The target is a ScaI family restriction endonuclease from Acinetobacter.

Target sequence: MSPYFNKPVCEWQNITDNLISQHPLTLQNIHDAVFRAWNNVWTTVIGGQNGYRLIDASPLPPAQVIGYLLEMLVAQEINLTDSRFIWGQGSQKDIHCVPDDSFSIEMKTSGQLGYKIFGNRSYGQTGVTGKKDKSGFYITVNYYDTTITLIRFGWIDSSDWTSQTASTGQAATLSNEAYAHKLKTIHGLYMLKAPVQIVSGIGPSLIPELHQLGIFTIEDLFNKQSQLNTKKLINAHLKAYELYGYLLQP

Starting minibinder sequence: MTKKQAKLFLILLWVSSILAGFNPTQEDMDQVEEIILEYMDENPDSTDFEKDKEEIDKRVEERLK

The two are predicted to dock like this:
């Protein structure tokens, strides 16, 4: 039964916080496992000495390759922290909790800039009789190029997945309410390494100007505040500060 | 074909393409993933991974060539 069943949306954040507090893994456990796994993704060499390095791929590897590799490596890192979690087999979730499957975790990784995650057409079929239930704990990882931009942990109902009309790869995404209330952001300085394009209100016409100033990341934008001499550049800084400024100070 | 086998096979298909001198796009790999999922829906009880690979390879070659 969904922990959100017959609960008004205004209670959902508290329900999510409680679910996370009851999970055997902490947000710090997840953060550290994801980053150790991420390092292992980009240090992968196919074929051994003088082999093909994933980081040298041009274009960079597709999101499916990165995501599936990350899933396996995160499961391995979590197993080193807590041996009750293993890489899932058969019909098990990506990160299977041996004594209690209610703590098993599905992973979703997106290489698109932003906060959205996507499922294949099997997620778009949620609620169809005879289809596997997609409800449970989720780790979501958003990245761009080789940089993680957002890590979240939470509990998602199968019914939170909504079908899209896309003809490829992006058959389903979560409802707005699920993004807002059912996934808790794992905060950290890593978020400042994200490209400035991630900031809502920094449009594509401003990006070349920022790049000419040597501003590529949110961190660059904050460090070079004194070089922002137009209304548009100052407004870009204000937008970034509203969203990420809390990360600069304890 | 299990979920884990499907994930590994998709990675191996990408690796094989790179080693053959190709650079598959995100869209190419979206189609490969869809072909794998379609095959798994059609063959939910298959336990012969080598047969599954051979059939999926044929479908990938037909659709992407």
């Amino acid at each position: 039964m969904s922990p959100y069943f017959n609960k008004p949306v205004c209670e959902w954040q508290n329900i999510t916080d409680n679910l996370i507090s009851q999970h055997p893994l902490t947000l710090q456990n997840i953060h550290d496992a994801v980053f150790r796994a991420w390092n292992n993704v980009w240090t992968t060499v196919i074929g051994g000495q003088n082999g093909y390095r994933l980081i040298d791929a041009s274009p960079l590897p597709p999101a499916q390759v990165i995501g599936y590799l990350l899933e396996m490596l995160v499961a391995q890192e979590i197993n080193l922290t807590d041996s009750r979690f293993i890489w899932g087999q058969g019909s098990q979730k990506d990160i299977h909790c041996v004594p209690d499957d209610s703590f098993s975790i599905e992973m979703k990784t997106s290489g698109q800039l932003g906060y959205k995650i996507f499922g294949n057409r099997s997620y778009g079929q949620t609620g169809v009789t005879g289809k596997k239930d997609k409800s449970g704990f989720y780790i979501t990882v958003n990245y761009y190029d080789t940089t993680i931009t957002l890590i979240r942990f939470g509990w998602i109902d199968s019914s939170d997945w909504t079908s899209q009309t896309a003809s490829t790869g992006q058959a389903a995404t979560l409802s707005n309410e699920a993004y807002a209330h059912k996934l808790k952001t794992i905060h950290g300085l890593y978020m400042l390494k994200a490209p400035v394009q991630i900031v809502s209100g920094i449009g594509p016409s401003l990006i070349p100007e920022l790049h000419q100033l040597g501003i590529f990341t949110i961190e660059d934008l904050f460090n070079k505040q004194s070089q922002l001499n137009t209304k548009k550049l100052i407004n870009a800084h204000l937008k970034a500060y509203e969203l990420y400024g809390y990360l600069l100070q304890p | 074909m299990t979920k884990k086998q499907a994930k590994l096979f998709l990675i191996l298909l990408w690796v094989s393409s790179i080693l053959a001198g190709f650079n598959p796009t995100q869209e190419d790999m979206d189609q490969v993933e869809e072909i794998i999922l379609e095959y798994m829906d059609e063959n939910p009880d298959s336990t012969d991974f080598e047969k599954d690979k051979e059939e999926i390879d044929k479908r990938v070659e037909e659709r992407l060539k």

All structures and binding outcomes here are computed predictions, not measurements.

What does p.Asp30Val do in the binder's second helix? Computed binding goes down, and the starting design remains the parent, the best design so far on which each step builds. Valine removes a charge and is generally a poor helix former, but neither design can be placed reliably on the target, so contacts offer no explanation.

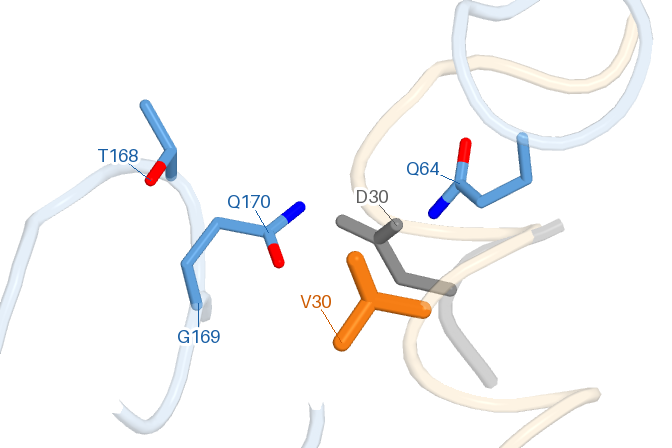
Binder substitution p.Asp30Val, with the old side chain in gray, the new one in orange, and target Gln64, Thr168, Gly169 and Gln170 in blue. Throughout, dashed lines are the polar contacts of just the one model drawn; only those that persist from model to model count as bonds in the text.

How does the first helix take p.Ile18Pro? This substitution is predicted to weaken binding and is dropped. The binder's placement is again uncertain. Proline lacks the backbone amide hydrogen that helical hydrogen bonding needs, so a disturbed helix is a plausible cause.

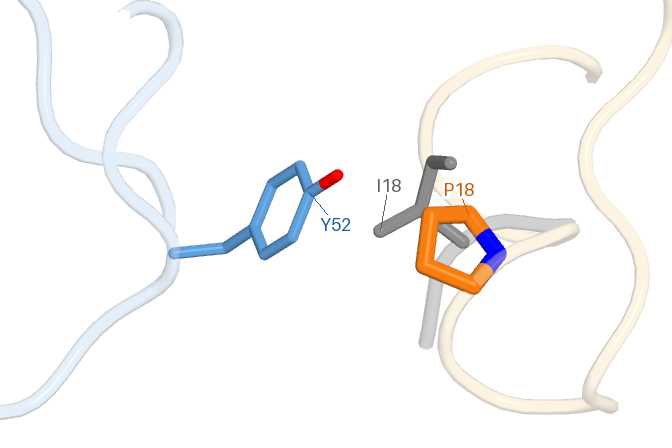
Binder substitution p.Ile18Pro, shown with target Tyr52.

What if an acid in the second helix becomes a large aromatic, through p.Glu34Trp? Computed binding stays about level. Whereas the parent has no dependable placement, the new tryptophan rests against target Thr168 and Gly169. A visible contact need not mean a better design, and the parent stays.

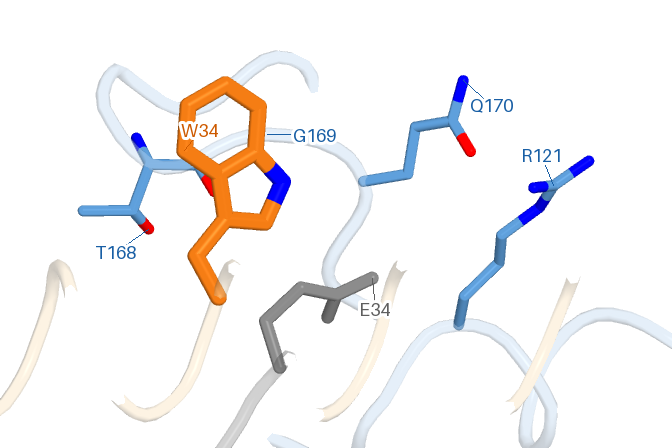
Binder substitution p.Glu34Trp, with target Arg121, Thr168, Gly169 and Gln170.

And an aromatic earlier in that helix, p.Met29Phe? It is predicted to diminish binding, so it is left behind. A rigid ring replaces a flexible chain, but with neither version settling convincingly on the target, the cause remains open.

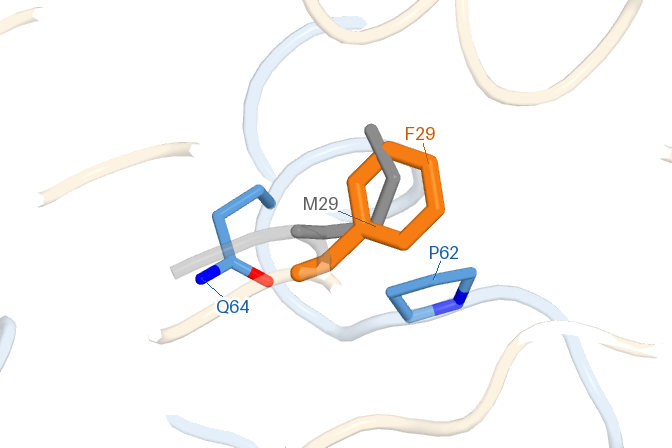
Binder substitution p.Met29Phe, with target Pro62 and Gln64.

What comes of changing two lysines in the first helix, p.Lys3Arg/p.Lys7Val? Computed binding goes down, and the pair is discarded. One substitution keeps a positive charge and the other removes one. There are no trustworthy contacts to compare, and this step cannot separate their effects.

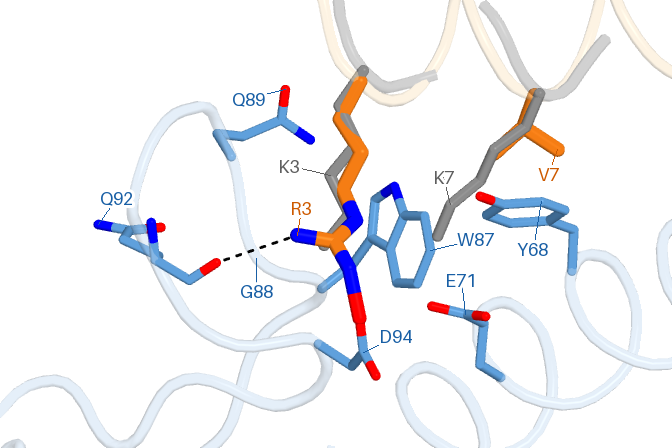
Binder substitutions p.Lys3Arg/p.Lys7Val, with the old binder laid onto the new pose and target residues including Tyr68, Glu71 and Asp94.

Where does p.Ile11Phe, in the middle of the first helix, lead? The modelled interface improves greatly, and this design becomes the parent. The binder now has a well-defined position, with its Phe11 nestled against target Val65, Tyr68 and Leu69. These helical residues form a hydrophobic patch, which a broad aromatic ring probably covers better than isoleucine can, giving the binder an anchor.

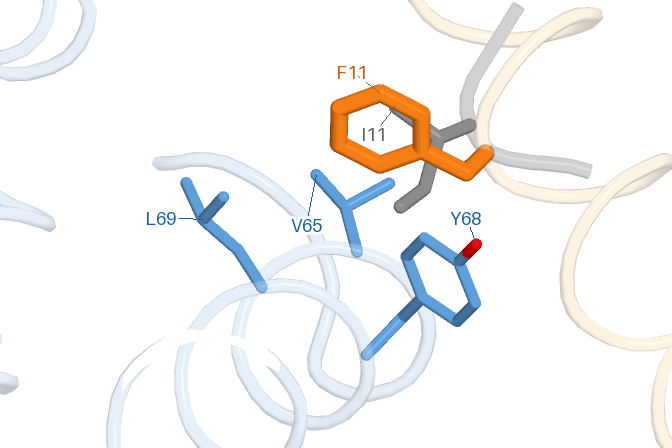
Binder substitution p.Ile11Phe, with target Val65, Tyr68 and Leu69.

What happens one turn earlier, with p.Leu8Pro? The substitution is predicted to weaken binding and is not kept. Leucine only grazes target Tyr68, while proline sits against it. Binder Lys4 also gains contact with target Gly90 and a hydrogen bond to the backbone of target Gln92, but binder Lys3 comes close to target Lys134. Repulsion between those positive charges, or strain in the helix, may outweigh the gains.

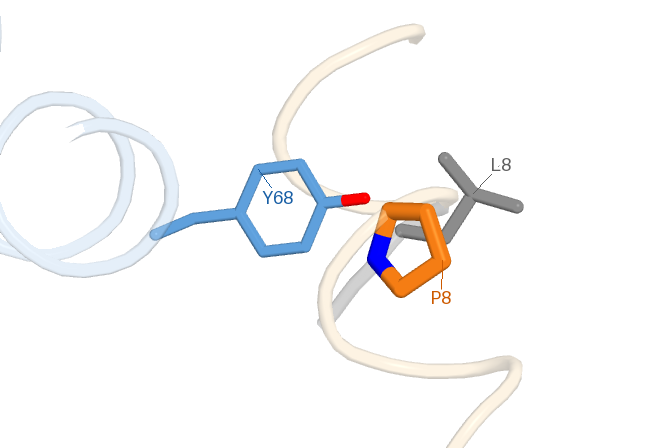
Binder substitution p.Leu8Pro, shown with target Tyr68.

Does one extra methylene matter, as in p.Asp30Glu on the second helix? Computed binding goes down sharply, so aspartate stays. Binder Asp30 hydrogen-bonds to target Gln64, whereas glutamate loses that bond and lies against target Gly169. Since the charge is unchanged, the likely lesson is reach: the shorter acid puts its oxygens where the glutamine's amide can meet them.

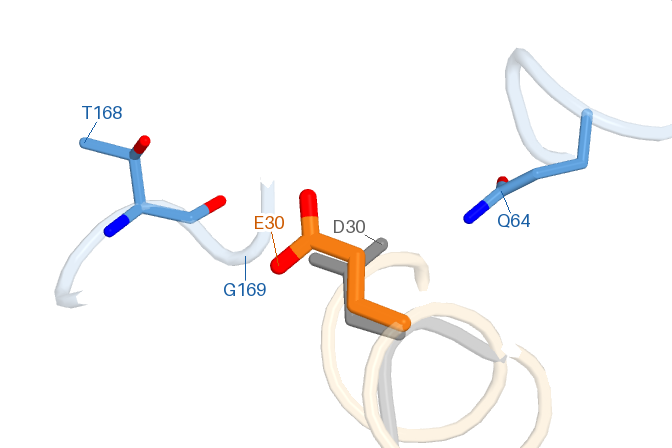
Binder substitution p.Asp30Glu, with target Gln64, Thr168 and Gly169.

How about p.Lys4Asn, near the start of the first helix? The modelled interface deteriorates, and the parent is retained. The lysine runs along target Gly88 and Gln89, hydrogen-bonds to the Gly88 backbone and forms a salt bridge with target Asp94. Asparagine instead touches target Gly90 and bonds to the backbones of target Gly90 and Gln92. These neutral interactions apparently cannot replace those of a long, charged side chain.

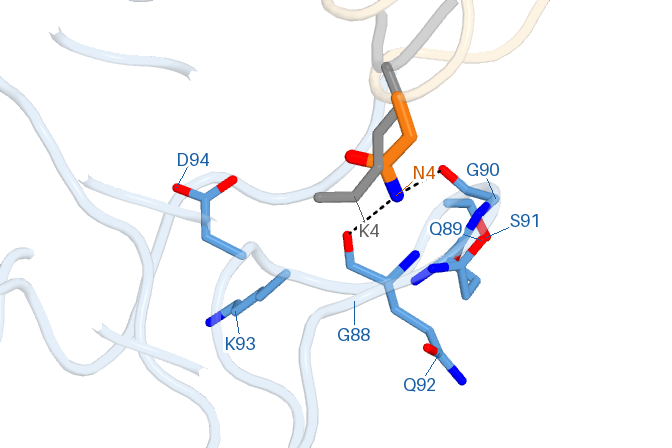
Binder substitution p.Lys4Asn, with the target stretch from Gly88 to Asp94.

What follows from exchanging aromatics in the first helix, p.Trp14Tyr? It is predicted to boost binding, and it joins the parent. Tyrosine keeps tryptophan's contacts with target Pro61, Pro62 and Val65 while giving up target Leu54. Elsewhere, binder Asn23 gains a hydrogen bond to target Tyr52, and binder Lys4 reaches target Gly90 and bonds to the target's Gln92 backbone. Aromatic faces suit proline rings, and the smaller aromatic may let the binder settle more comfortably.

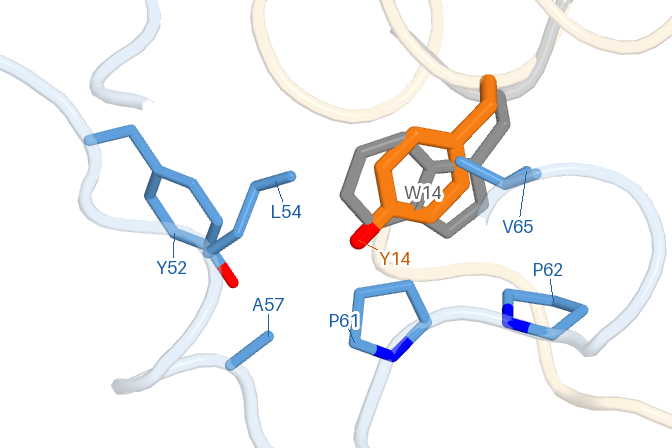
Binder substitution p.Trp14Tyr, with target residues including Leu54, Pro61, Pro62 and Val65.

How does p.Leu8Pro fare in this new parent? Computed binding goes down steeply, and proline is rejected again. It once more turns leucine's glancing touch on target Tyr68 into fuller contact, and binder Lys3 gains a hydrogen bond to target Ser122. These gains do not explain the loss. No new charge repulsion appears this time, which makes helix disruption the likelier common cause.

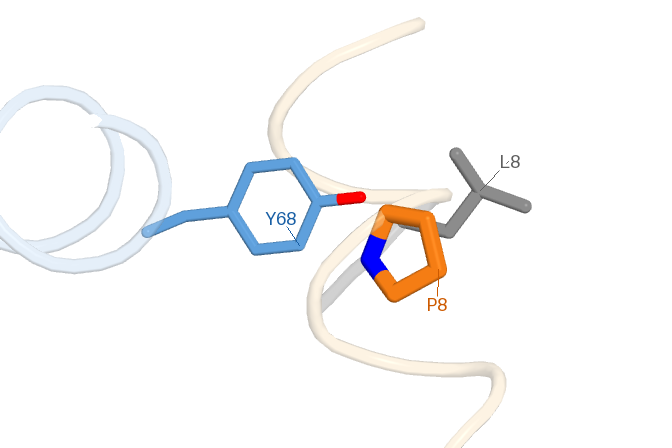
Binder substitution p.Leu8Pro, drawn with target Tyr68.

What about swapping isomers in the second helix, p.Leu37Ile? The modelled interface is about as good as before, so the parent keeps leucine. Either side chain leans on target Asn120, suggesting that this contact is indifferent to where the chain branches. An added contact between binder Leu19 and target Ile46 brings no evident benefit.

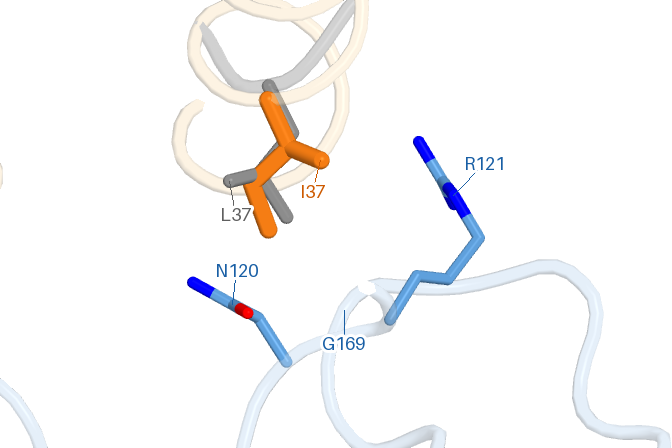
Binder substitution p.Leu37Ile, with target Asn120, Arg121 and Gly169.

What is the effect of p.Gln26Ile/p.Asp41Glu, at opposite ends of the second helix? The modelled interface deteriorates severely, and neither is carried forward. Binder Gln26 lies against target Pro62 and hydrogen-bonds to target Gln64 and the backbone of target Ala63. Isoleucine's side chain cannot make such bonds and scarcely reaches these residues. At binder position 41, either acid forms a salt bridge with target Arg121.

Contacts also shift elsewhere: binder Lys4 leaves target Gln89, Gly90 and Gln92 for Trp87, binder Lys3 pairs with target Asp94, and binder Met29 meets target Gln64. The lost glutamine bonds are a plausible cause, but neither substitution is tested alone.

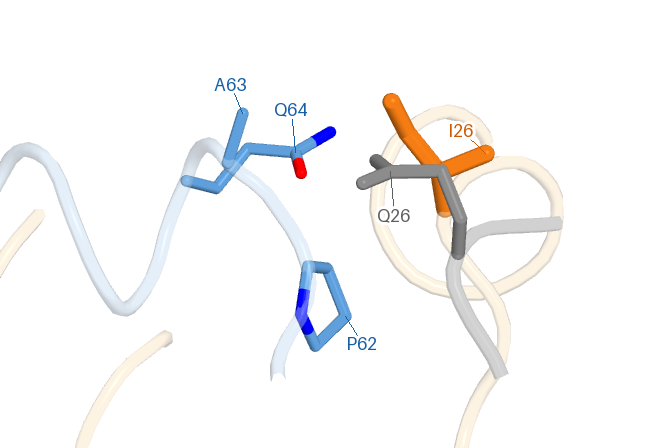
Binder substitution p.Gln26Ile, with target Pro62, Ala63 and Gln64.

What if the first helix and the following loop change together, in p.Val15Arg/p.Asn23Ile? The pair is predicted to strengthen binding, and both enter the parent. Binder Val15 contacts target Ile46, which arginine only brushes, but binder Tyr14 and Ile18 now close against that residue. In the loop, asparagine's hydrogen bonds to target Tyr52 and the backbones of target Ser58 and Pro59 give way to isoleucine's nonpolar contact with Tyr52 and Pro59.

Binder Lys4 also trades target Gly90 and Gln92 for a hydrogen bond to the target's Gly88 backbone. Better hydrophobic coverage may explain the gain, though neither substitution can take sole credit.

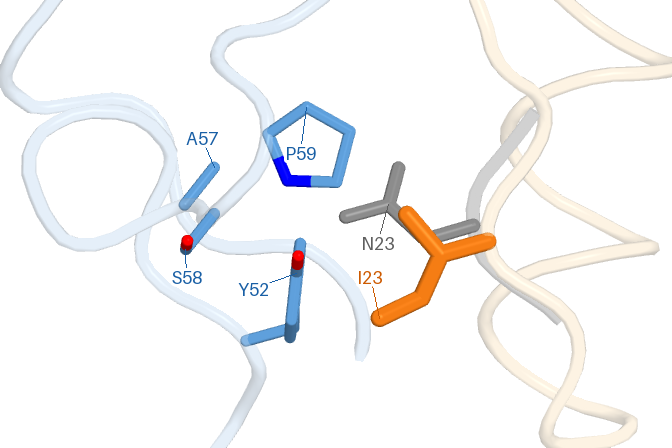
Binder substitution p.Asn23Ile, with target Tyr52, Ala57, Ser58 and Pro59.

How does the first helix respond to p.Leu8Ala? Computed binding is essentially unchanged, and the parent stands. Alanine fits against target Tyr68, which leucine merely skims, while binder Lys4 loses its bond to the target's Gly88 backbone. Both alanine and proline make the tyrosine contact, yet only helix-friendly alanine is tolerated, suggesting that the backbone matters more here than side-chain size.

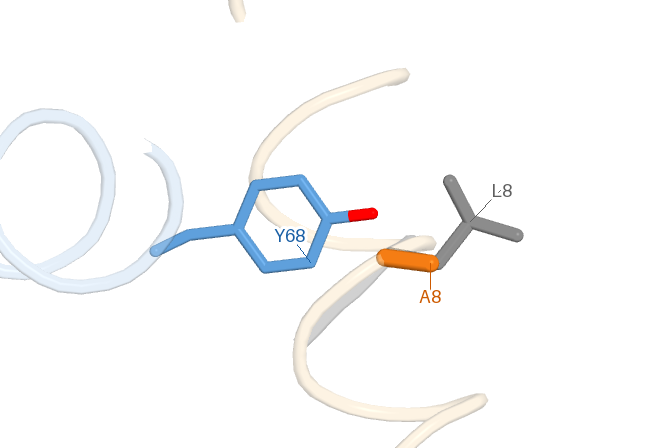
Binder substitution p.Leu8Ala, shown with target Tyr68.

The best design overall carries p.Ile11Phe/p.Trp14Tyr/p.Val15Arg/p.Asn23Ile. Its computed binding is far above that of the start, and its interface is modelled with confidence.

Final sequence: MTKKQAKLFLFLLYRSSILAGFIPTQEDMDQVEEIILEYMDENPDSTDFEKDKEEIDKRVEERLK

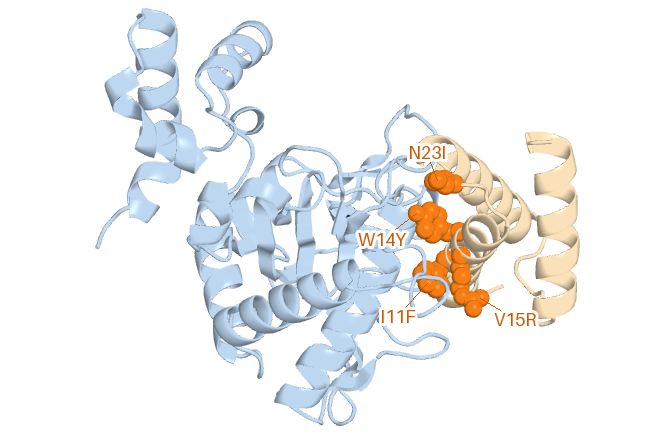
The final complex, with the target in pale blue, the binder in pale orange and side chains that differ from the start as orange spheres.

So what does this target want from a binder? The predictions favor a hydrophobic center: phenylalanine at binder position 11 against target Val65, Tyr68 and Leu69, and tyrosine at 14 against target Ile46, Pro61, Pro62 and Val65. Binder Ile18, Leu19 and Ile23 extend that surface across target Ile46, Tyr52 and Pro59.

Around it, they favor polar side chains of suitable reach and charge. Binder Gln26, Asp30 and Glu33 hydrogen-bond to target Gln64. Binder Lys4 and Lys7 pair with target Asp94, the latter also with target Glu71, while binder Glu34 and Asp41 pair with target Arg121.

The predictions tolerate alanine at binder position 8 and isoleucine at 37. They disfavor proline in the first helix, a longer acid at 30, asparagine in place of lysine at 4 and, less certainly, the loss of glutamine at 26.